# Side-chain replacements in a minibinder against a TetR-like domain

The site poses a problem of mixed chemistry: its helices present leucine, methionine and phenylalanine side chains close to histidines and acidic residues, with an arginine on a nearby loop. A binder must fit a surface that is partly oily and partly charged. The target is a TetR-like C-terminal domain-containing protein from Burkholderiaceae, possibly one domain of it, and the binder has 63 residues. All structures and effects on binding here are computed predictions, not measurements.

Target sequence: MSHTAAQHHFGDMSGVLSELAASGHRRLASALSSAMQNVKATQAGRQAVAHAYVRFAVDNPDLFRLMSRNELLDATRPALLEARRINARALARLHGVDDASARDSDQYGGPDIKQAIGMTSAWAYVHGLASLLIDGRLNALATATEGVRDAEDLVTAAIEQVRLVQSAPPERTKRG

Starting binder sequence: MSLEDFFSSENKRSNKEIFKLAVEFLKEKGLDKDVDLDELFEELVEKAFKNNPEAKEKYKKSK

In silico complex, binder last:
């Protein structure tokens, strides 16, 4: 009887996987929010978020991979759309972008090109680190590097030493 | 996507792990907690390829 119920559910595989991916995005968003709560500096905030992102991937490697496999997912499902939007808001705030939580949608100013480049670069860097780490692709480099115990140590050092986007948010006085 | 499409992916190993996650997720949502993952997996593979024995052979031989 429970096998029959499971077989019926898997007749809509994309739907099941999309709800699972949405759950993963909500868990990731919660971890990122927690990482930001006690951080006052923008650089420290970005580092804390980057560490939390990688920690999530290390602790949930198969779920993390599913969340990026769009060919398996139905991007139109409301739960997945909302969960992804929550994560995008956290990234936007770290780069000085007012998010959709602004009072008035007519006053919501999406990112300018410098902010968008910063968001893209930071996401690509952290996502690449997480993906390379959980796939074991950094193991040989870590072994070859003196002073590094393993690939996770190497990723930790990279997050703390590499500065991708340190410029201030766009100058608002020029637009005023 | 269909069950056959899911199991025919070149990412067979990764899709198997994703299937296990989906079963555990459904267990949290009320699916019988005594469900045997390996038995269910084999039943779904048989169902997915019921009418396509050539694809079934390719799937079973792949790693």
């Amino acid at each position: 009887m429970s096998h029959t119920a499971a077989q019926h559910h898997f007749g809509d595989m994309s739907g099941v996987l999309s709800e699972l991916a949405a759950s993963g995005h909500r868990r990731l968003a919660s971890a990122l929010s927690s990482a930001m709560q006690n951080v006052k500096a923008t650089q420290a905030g970005r580092q804390a978020v980057a560490h939390a992102y990688v920690r999530f991937a290390v602790d949930n490697p198969d779920l993390f991979r599913l969340m990026s496999r769009n060919e398996l997912l139905d991007a139109t499902r409301p739960a997945l759309l909302e969960a992804r939007r929550i994560n995008a808001r956290a990234l936007a705030r770290l780069h000085g972008v007012d998010d959709a939580s602004a009072r008035d949608s007519d006053q919501y100013g999406g990112p300018d090109i410098k902010q968008a480049i910063g968001m893209t670069s930071a996401w690509a860097y952290v996502h690449g680190l997480a993906s390379l780490l959980i796939d074991g692709r950094l193991n040989a480099l870590a072994t070859a590097t003196e002073g590094v115990r393993d690939a996770e140590d190497l990723v930790t050092a990279a997050i703390e030493q590499v500065r991708l986007v340190q410029s201030a948010p766009p100058e608002r006085t020029k637009r005023g | 996507m269909s069950l056959e499409d899911f199991f025919s992916s070149e990412n067979k190993r990764s899709n198997k792990e994703i299937f296990k996650l989906a079963v555990e997720f459904l267990k949290e949502k009320g699916l019988d907690k005594d469900v045997d993952l390996d038995e269910l997996f084999e039943e779904l593979v048989e169902k997915a390829f019921k009418n396509n024995p050539e694809a079934k052979e390719k799937y079973k031989k792949s790693k």

Each variant is built from, and compared with, the template: the best design up to that point, initially the starting binder. Replacements always refer to the binder.

1. With S9M in helix 1 and D32L in a loop, the variant is expected to be a stronger binder. S9 only grazes target R69, whereas M9 rests on target L72. D32 brushes target S2, whereas L32 lies against target A6. The backbone of binder L31 gains a hydrogen bond to target H9, while binder N15 loses one to target R69. Added nonpolar contact plausibly explains the gain, though the two replacements cannot be separated. Both enter the template.

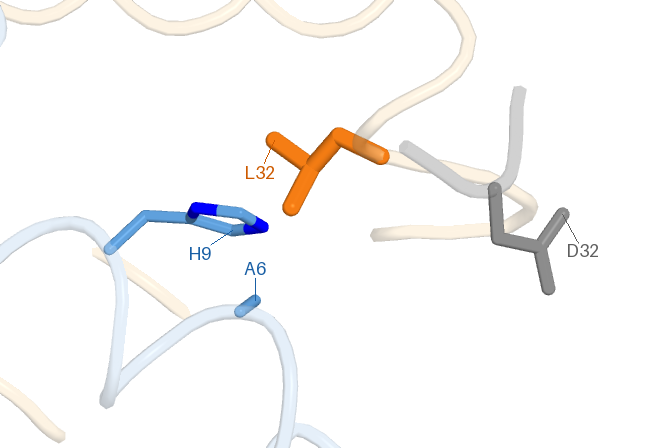
D32L near target A6 and H9, with the old binder overlaid on the new pose, the old side chain gray, the new one orange and target residues blue. Dashes in these pictures mark polar contacts in a single prediction; the discussion ignores those that don't recur across predictions.

2. F6K in helix 1 and E17P in helix 2 give what is expected to be a much weaker binder. The F6 ring covers target M13 and L17, but lysine keeps no lasting contact. P17 touches target D62 without the like-charge repulsion of E17, yet proline can disrupt a helix. The binder moves, and its M1 and L3 lose their hydrophobic partners. Either replacement could be responsible, and neither is kept.

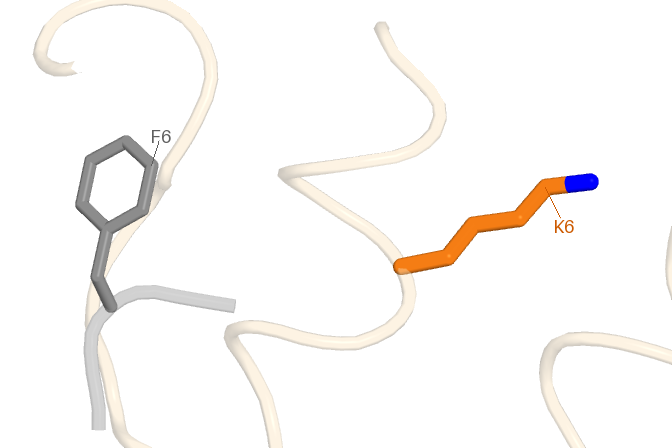
F6K, with the old binder overlaid on the new pose and no target residue near enough to draw.

3. A much weaker binder is also expected from M1V at the N-terminus, F25E in helix 2 and E39N in helix 3. No reliable complex is predicted. In the template, M1 meets target M13 and L72, F25 lies across target E19, L20 and S23, and E39 touches target H3. F25E is a likely culprit, since it removes a ring from a leucine and puts an acid beside another acid. The template stands.

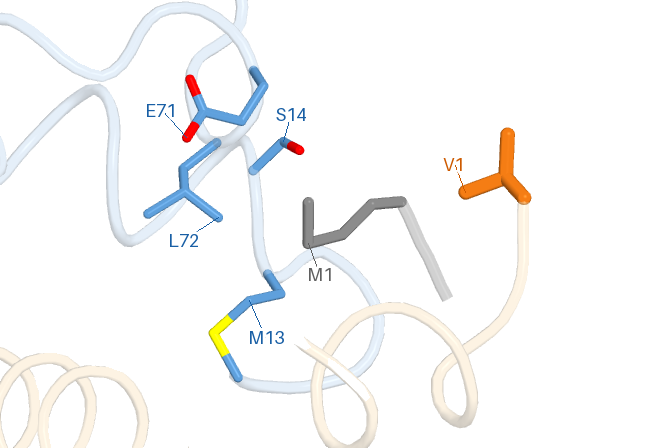
M1V overlaid on the template's pose, with target M13, S14, E71 and L72.

4. The variant combining E10L in a loop, E17R in helix 2 and E43K in helix 3 is expected to be a stronger binder. E10 has no stable partner, but L10 reaches target L72. R17 lies against target D62, replacing a like charge with an opposite one, although no salt bridge is seen. K43 gives up the hydrogen bonds of E43 to target H3 and Q7. The new hydrophobic contact and relieved repulsion may outweigh that loss. All three replacements join the template.

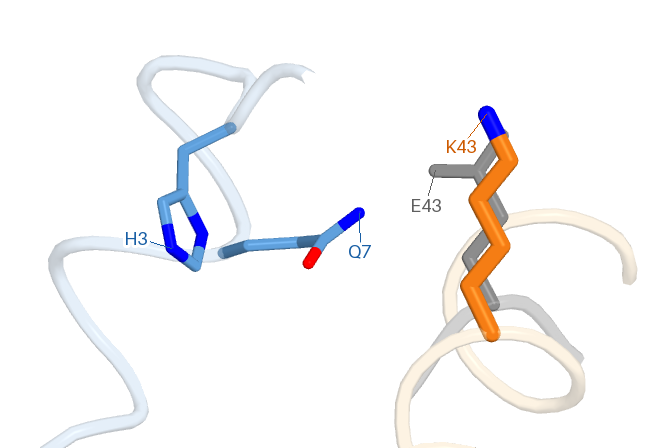
E43K beside target H3 and Q7.

5. Introducing E4K in helix 1, R13K in helix 2 and L44E in helix 3 is expected to make a weaker binder. Positions 4 and 13 stay clear of the target. L44 sits against target Q7 and F10, whereas E44 only skims Q7, and binder V23 also loses target F10. Poorer cover of this ring may contribute, though effects from the other replacements are not excluded. The template is retained.

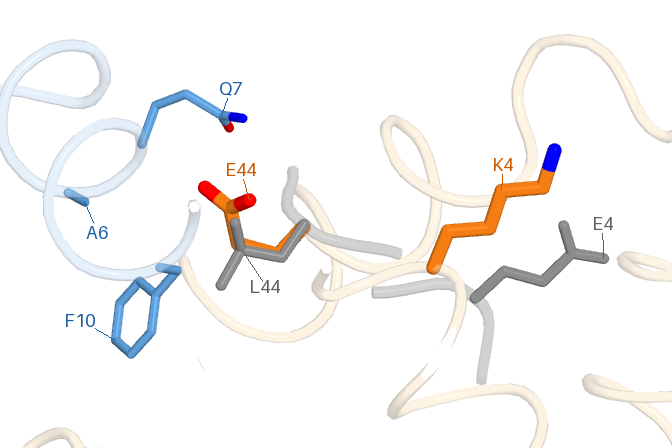
L44E and E4K, with target A6, Q7 and F10.

6. F19I in helix 2, together with V35W in a loop, is expected to yield a much weaker binder. The model finds no dependable placement. F19 normally contacts target F10, and V35 only brushes target A6. Isoleucine removes an aromatic partner for F10, while tryptophan may be too bulky for its position. Both are discarded.

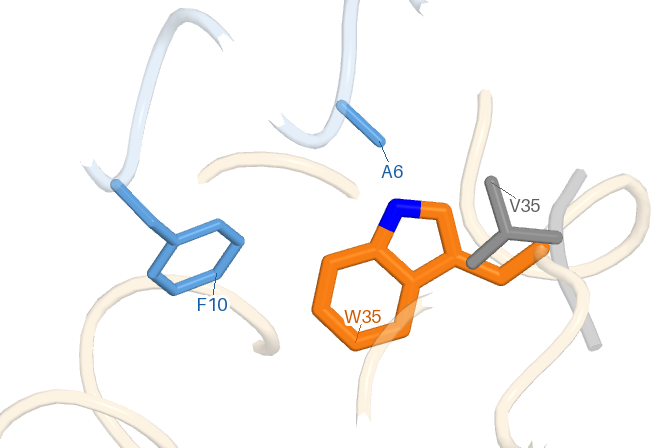
V35W overlaid on the template's pose, with target A6 and F10.

7. With V23A and L26M, both in helix 2, a weaker binder is expected. M26 keeps the contacts of L26 with target H9, F10 and V16, but A23 hardly reaches the F10 ring that valine touches. The shorter side chain is the more visible explanation, although flexible methionine may also fit less snugly. The template is unchanged.

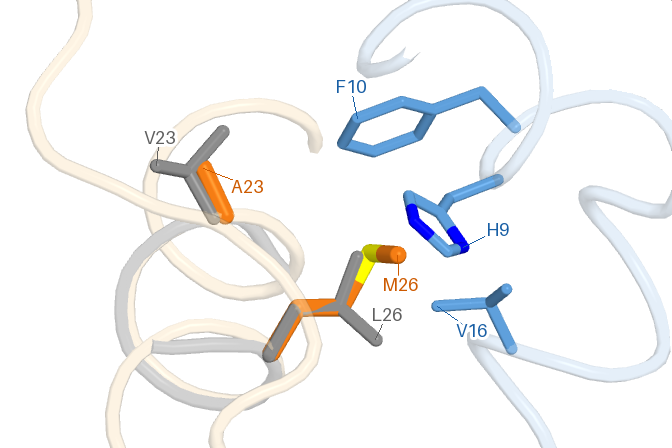
L26M and V23A against target H9, F10 and V16.

8. The loop replacements N11P and N51D, with K47L in helix 3, are expected to produce a weaker binder. Neither loop position engages the target before or after. K47 grazes target Q7, whereas L47 meets target M13, S14 and L72 in a rearranged complex. Binder R17 gains a salt bridge to target D62, but binder M1 loses target S14 and L72, and binder F6 loses target M13. The new contacts appear to come at the cost of existing ones, and the variant is dropped.

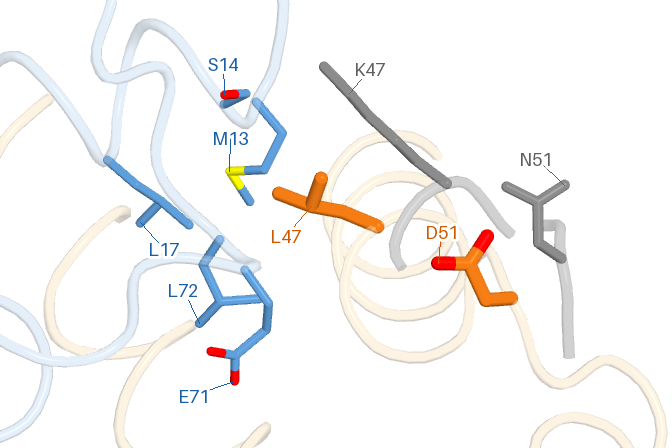
K47L and N51D, with the old binder overlaid on the new pose and target M13, S14, L17, E71 and L72 drawn.

9. Pairing L44E in helix 3 with K60L in helix 4 is expected to give a weaker binder. E44 keeps target F10 this time but loses target Q7, and binder L40 loses target A6. Position 60 is off the interface in both forms. A carboxylate may suit the ring less well than leucine does, but K60L could also act indirectly. Neither is adopted.

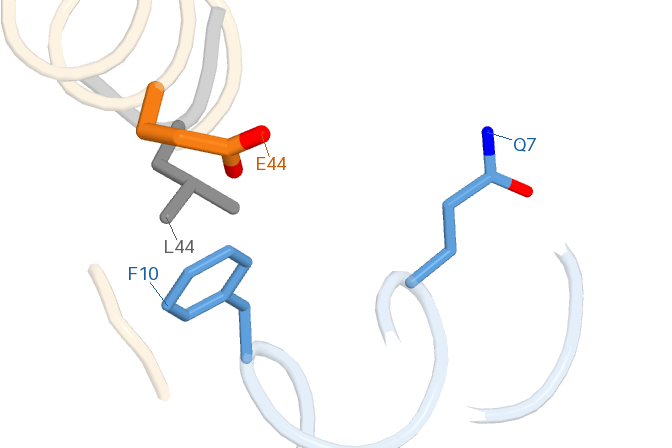
L44E beside target Q7 and F10.

10. The variant with K43P and L44V, neighbors in helix 3, is expected to be a much weaker binder. Its position on the target is unresolved. K43 makes only marginal contact with target Q7, so the likelier problem is a proline distorting the helix, perhaps compounded by the shorter reach of valine toward target Q7 and F10. The template remains.

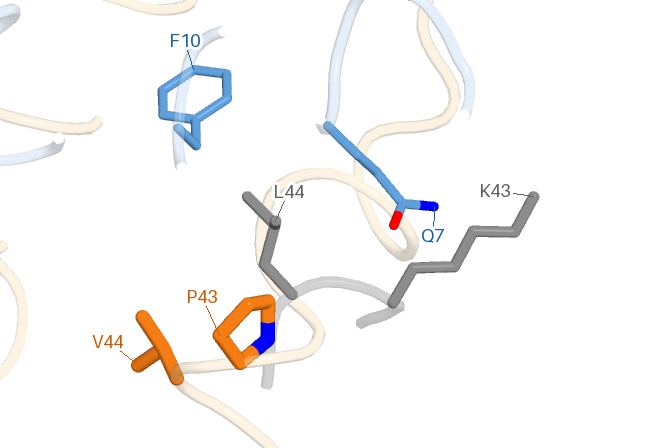
L44V and K43P overlaid on the template's pose, with target Q7 and F10.

11. From L21R in helix 2 and L40R in helix 3, a much weaker binder is expected. No credible binding arrangement emerges. L21 ordinarily lies against target D62 and L63, and L40 against target A6. Although arginine could in principle pair with D62, both replacements put long, charged groups where leucines meet nonpolar surface, which is probably costly. Both are set aside.

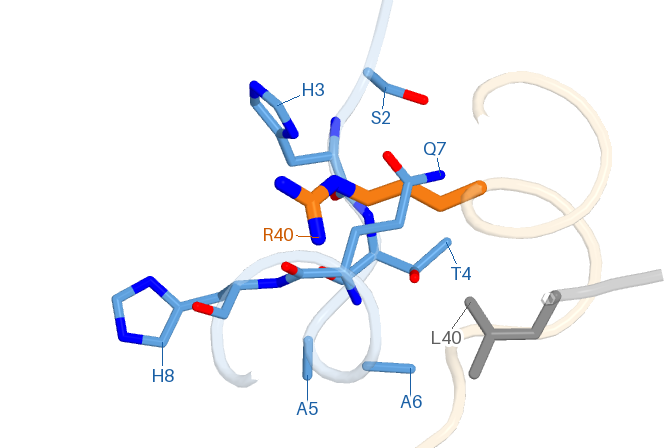
L40R overlaid on the template's pose, with target residues S2 through H8.

12. S14E in helix 2 plus L44E in helix 3 is expected to be about as strong a binder as the template. Position 14 has no persistent partner in either form, and E44 keeps target F10 but not Q7. Binder F6 and F19 gain contacts, while binder M1 and L21 lose some. Glutamate at 44 is thus either tolerable or offset by S14E; the contacts do not settle which. The template is kept.

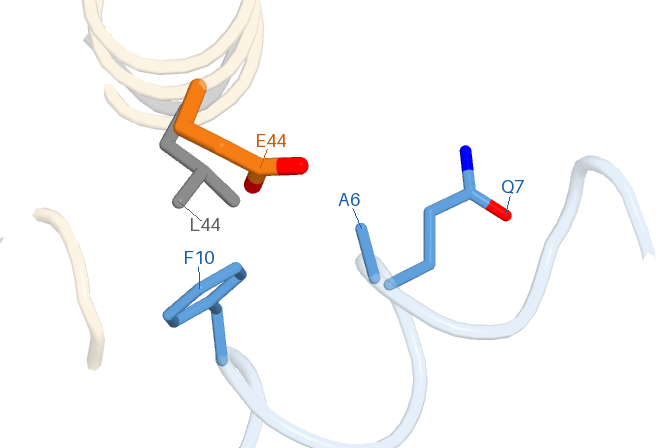
L44E with target A6, Q7 and F10.

13. Together, F6K in helix 1 and R17Y and F25R in helix 2 are expected to make a much weaker binder. The complex cannot be modelled reliably. The variant removes the rings that cover target M13 and L17 and target E19 and L20, along with the positive charge beside target D62. Any attraction between R25 and target E19 appears insufficient to compensate. None is retained.

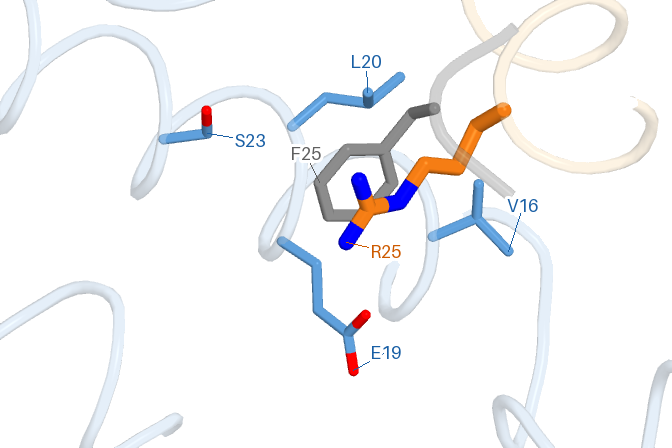
F25R near target V16, E19, L20 and S23.

14. With L21F and F25Y in helix 2, the expectation is a much weaker binder. Both replacements are chemically modest, yet no trustworthy pose results. Phenylalanine may crowd the space that L21 fills against target D62 and L63, and tyrosine adds a hydroxyl near target E19 and L20 that may be hard to accommodate. The template stays in place.

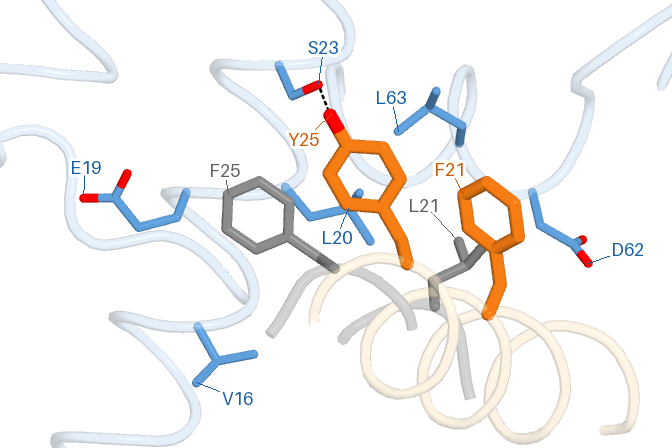
F25Y and L21F, with target V16, E19, L20, S23, D62 and L63.

15. F25Y in helix 2, now with K43I and L44F in helix 3, is expected to give a much weaker binder. Y25 preserves the contacts with target E19 and L20. I43 reaches target H3, where K43 only skims target Q7, and F44 adds target A6 to Q7 and F10. These contacts do not explain the decline. The hydroxyl at 25 or bulk at 44 may be at fault, and the variant is rejected.

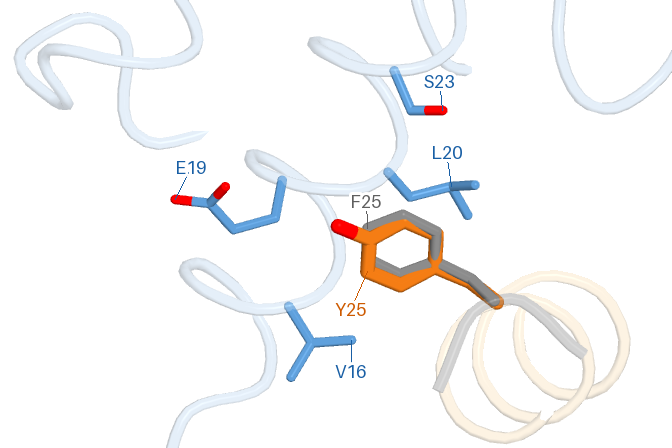
F25Y against target V16, E19, L20 and S23.

16. A variant carrying V23W in helix 2 and L44Y in helix 3 is expected to be a much weaker binder. The prediction offers no convincing complex. V23 and L44 both adjoin target F10, so enlarging both to aromatic side chains probably overfills the space around that ring. The template is unaltered.

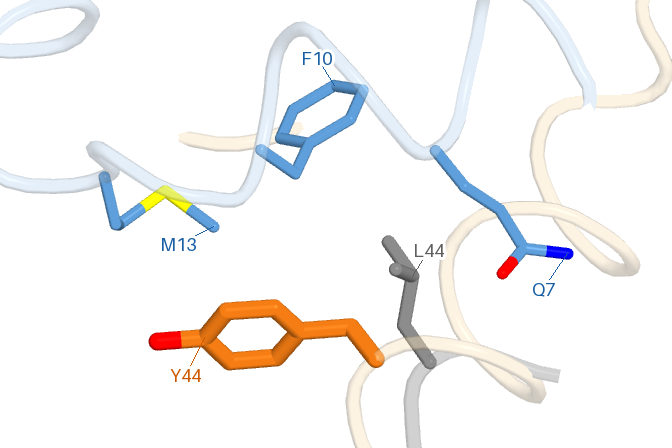
L44Y overlaid on the template's pose, with target Q7, F10 and M13.

17. N11P in a loop and S14E in helix 2 are expected to create a stronger binder. Unlike S14, E14 engages the target, forming a salt bridge with R69. Position 11 makes no contact before or after, but proline may stiffen the loop and help position the glutamate. Neither replacement brings a gain with its other partners in variants 8 and 12, and the bridge is absent in variant 12, so the pairing may matter. Both enter the template.

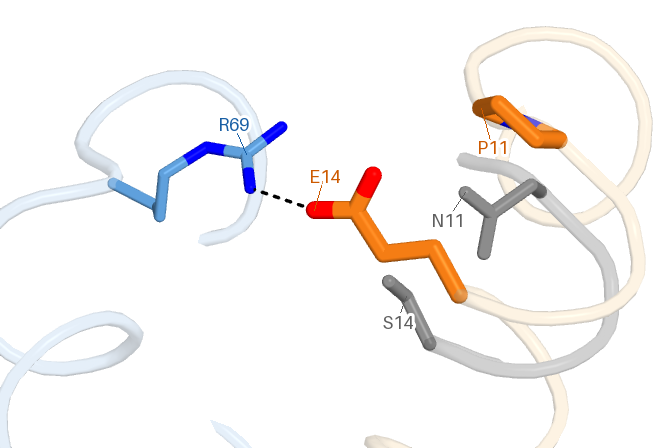
S14E and N11P, with target R69.

18. With L37P and K47L in helix 3, the variant is expected to be a binder of similar strength. Position 37 remains off the interface, and its proline, early in the helix, appears tolerated. L47 loses the slight contact of K47 with target Q7 and makes none of the contacts seen in variant 8. The template is not updated.

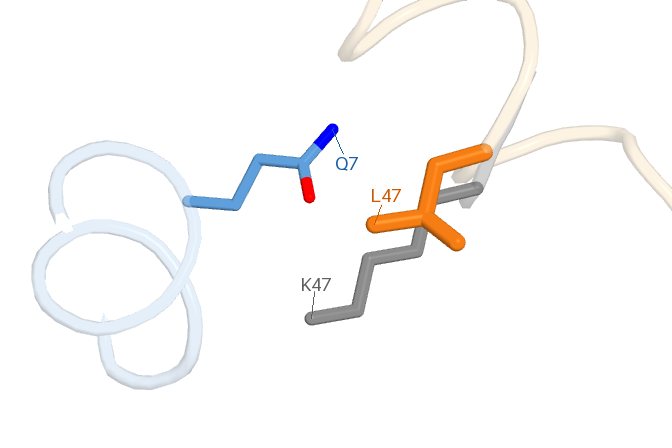
K47L near target Q7.

19. Combining F6N in helix 1 with F25L in helix 2 is expected to give a much weaker binder. No well-defined complex is obtained. Small, polar asparagine is a poor substitute for the ring over target M13 and L17, and leucine may not span target E19, L20 and S23 as phenylalanine does. Neither replacement is kept.

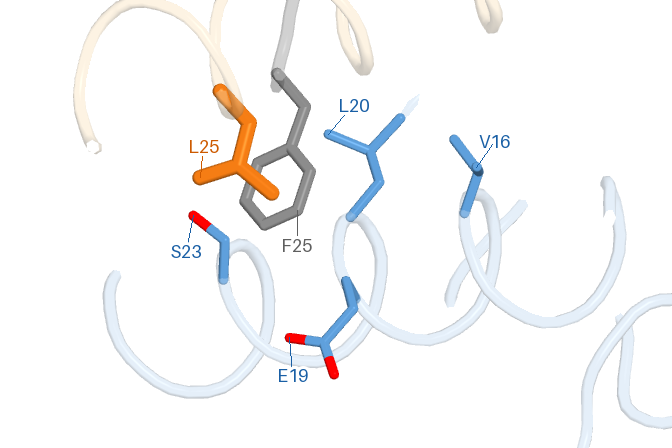
F25L near target V16, E19, L20 and S23.

The best design overall is variant 17, which carries S9M, E10L, N11P, S14E, E17R, D32L and E43K. It is expected to be a much stronger binder than the starting design, and its interface is predicted with confidence.

Final binder sequence: MSLEDFFSMLPKRENKRIFKLAVEFLKEKGLLKDVDLDELFEKLVEKAFKNNPEAKEKYKKSK

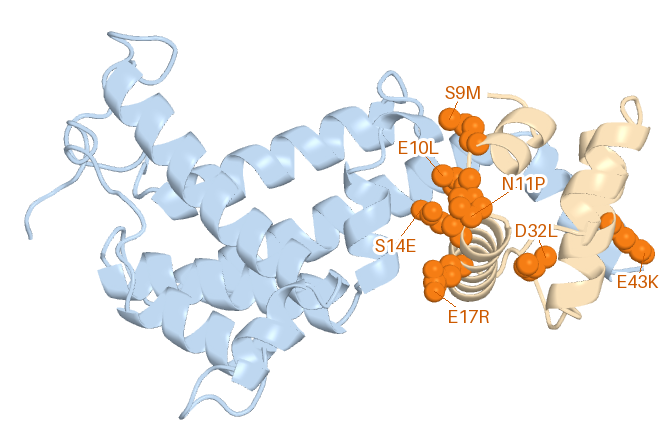
The final complex, with the target pale blue, the binder pale orange and side chains that differ from the start shown as orange spheres.

For this target, the predictions favor a closely fitted hydrophobic face. Binder F19, A22, V23, L26 and L44 surround target F10, while binder L21 meets target L20, D62 and L63. They also favor phenylalanine at binder position 6, over target M13 and L17, and at position 25, over target E19, L20 and S23. Every variant altering either ring is expected to be a much weaker binder, although each also carries other replacements.

At the margins, the favored design places nonpolar M1 and L10 against target L72, M9 against target E71, and L32 and L40 against target A6. Its charges complement the target's, with binder R17 beside target D62 and binder E14, preceded by loop residue P11, bridging to target R69.

The predictions argue against shrinking or greatly enlarging the side chains around target F10, putting charges at binder positions 6, 21, 25 or 40, and placing proline at helical positions 17 or 43. Glutamate at 44 is neutral at best in the combinations tried. Because replacements come in groups, these preferences are inferences, and extra contacts alone do not ensure stronger predicted binding.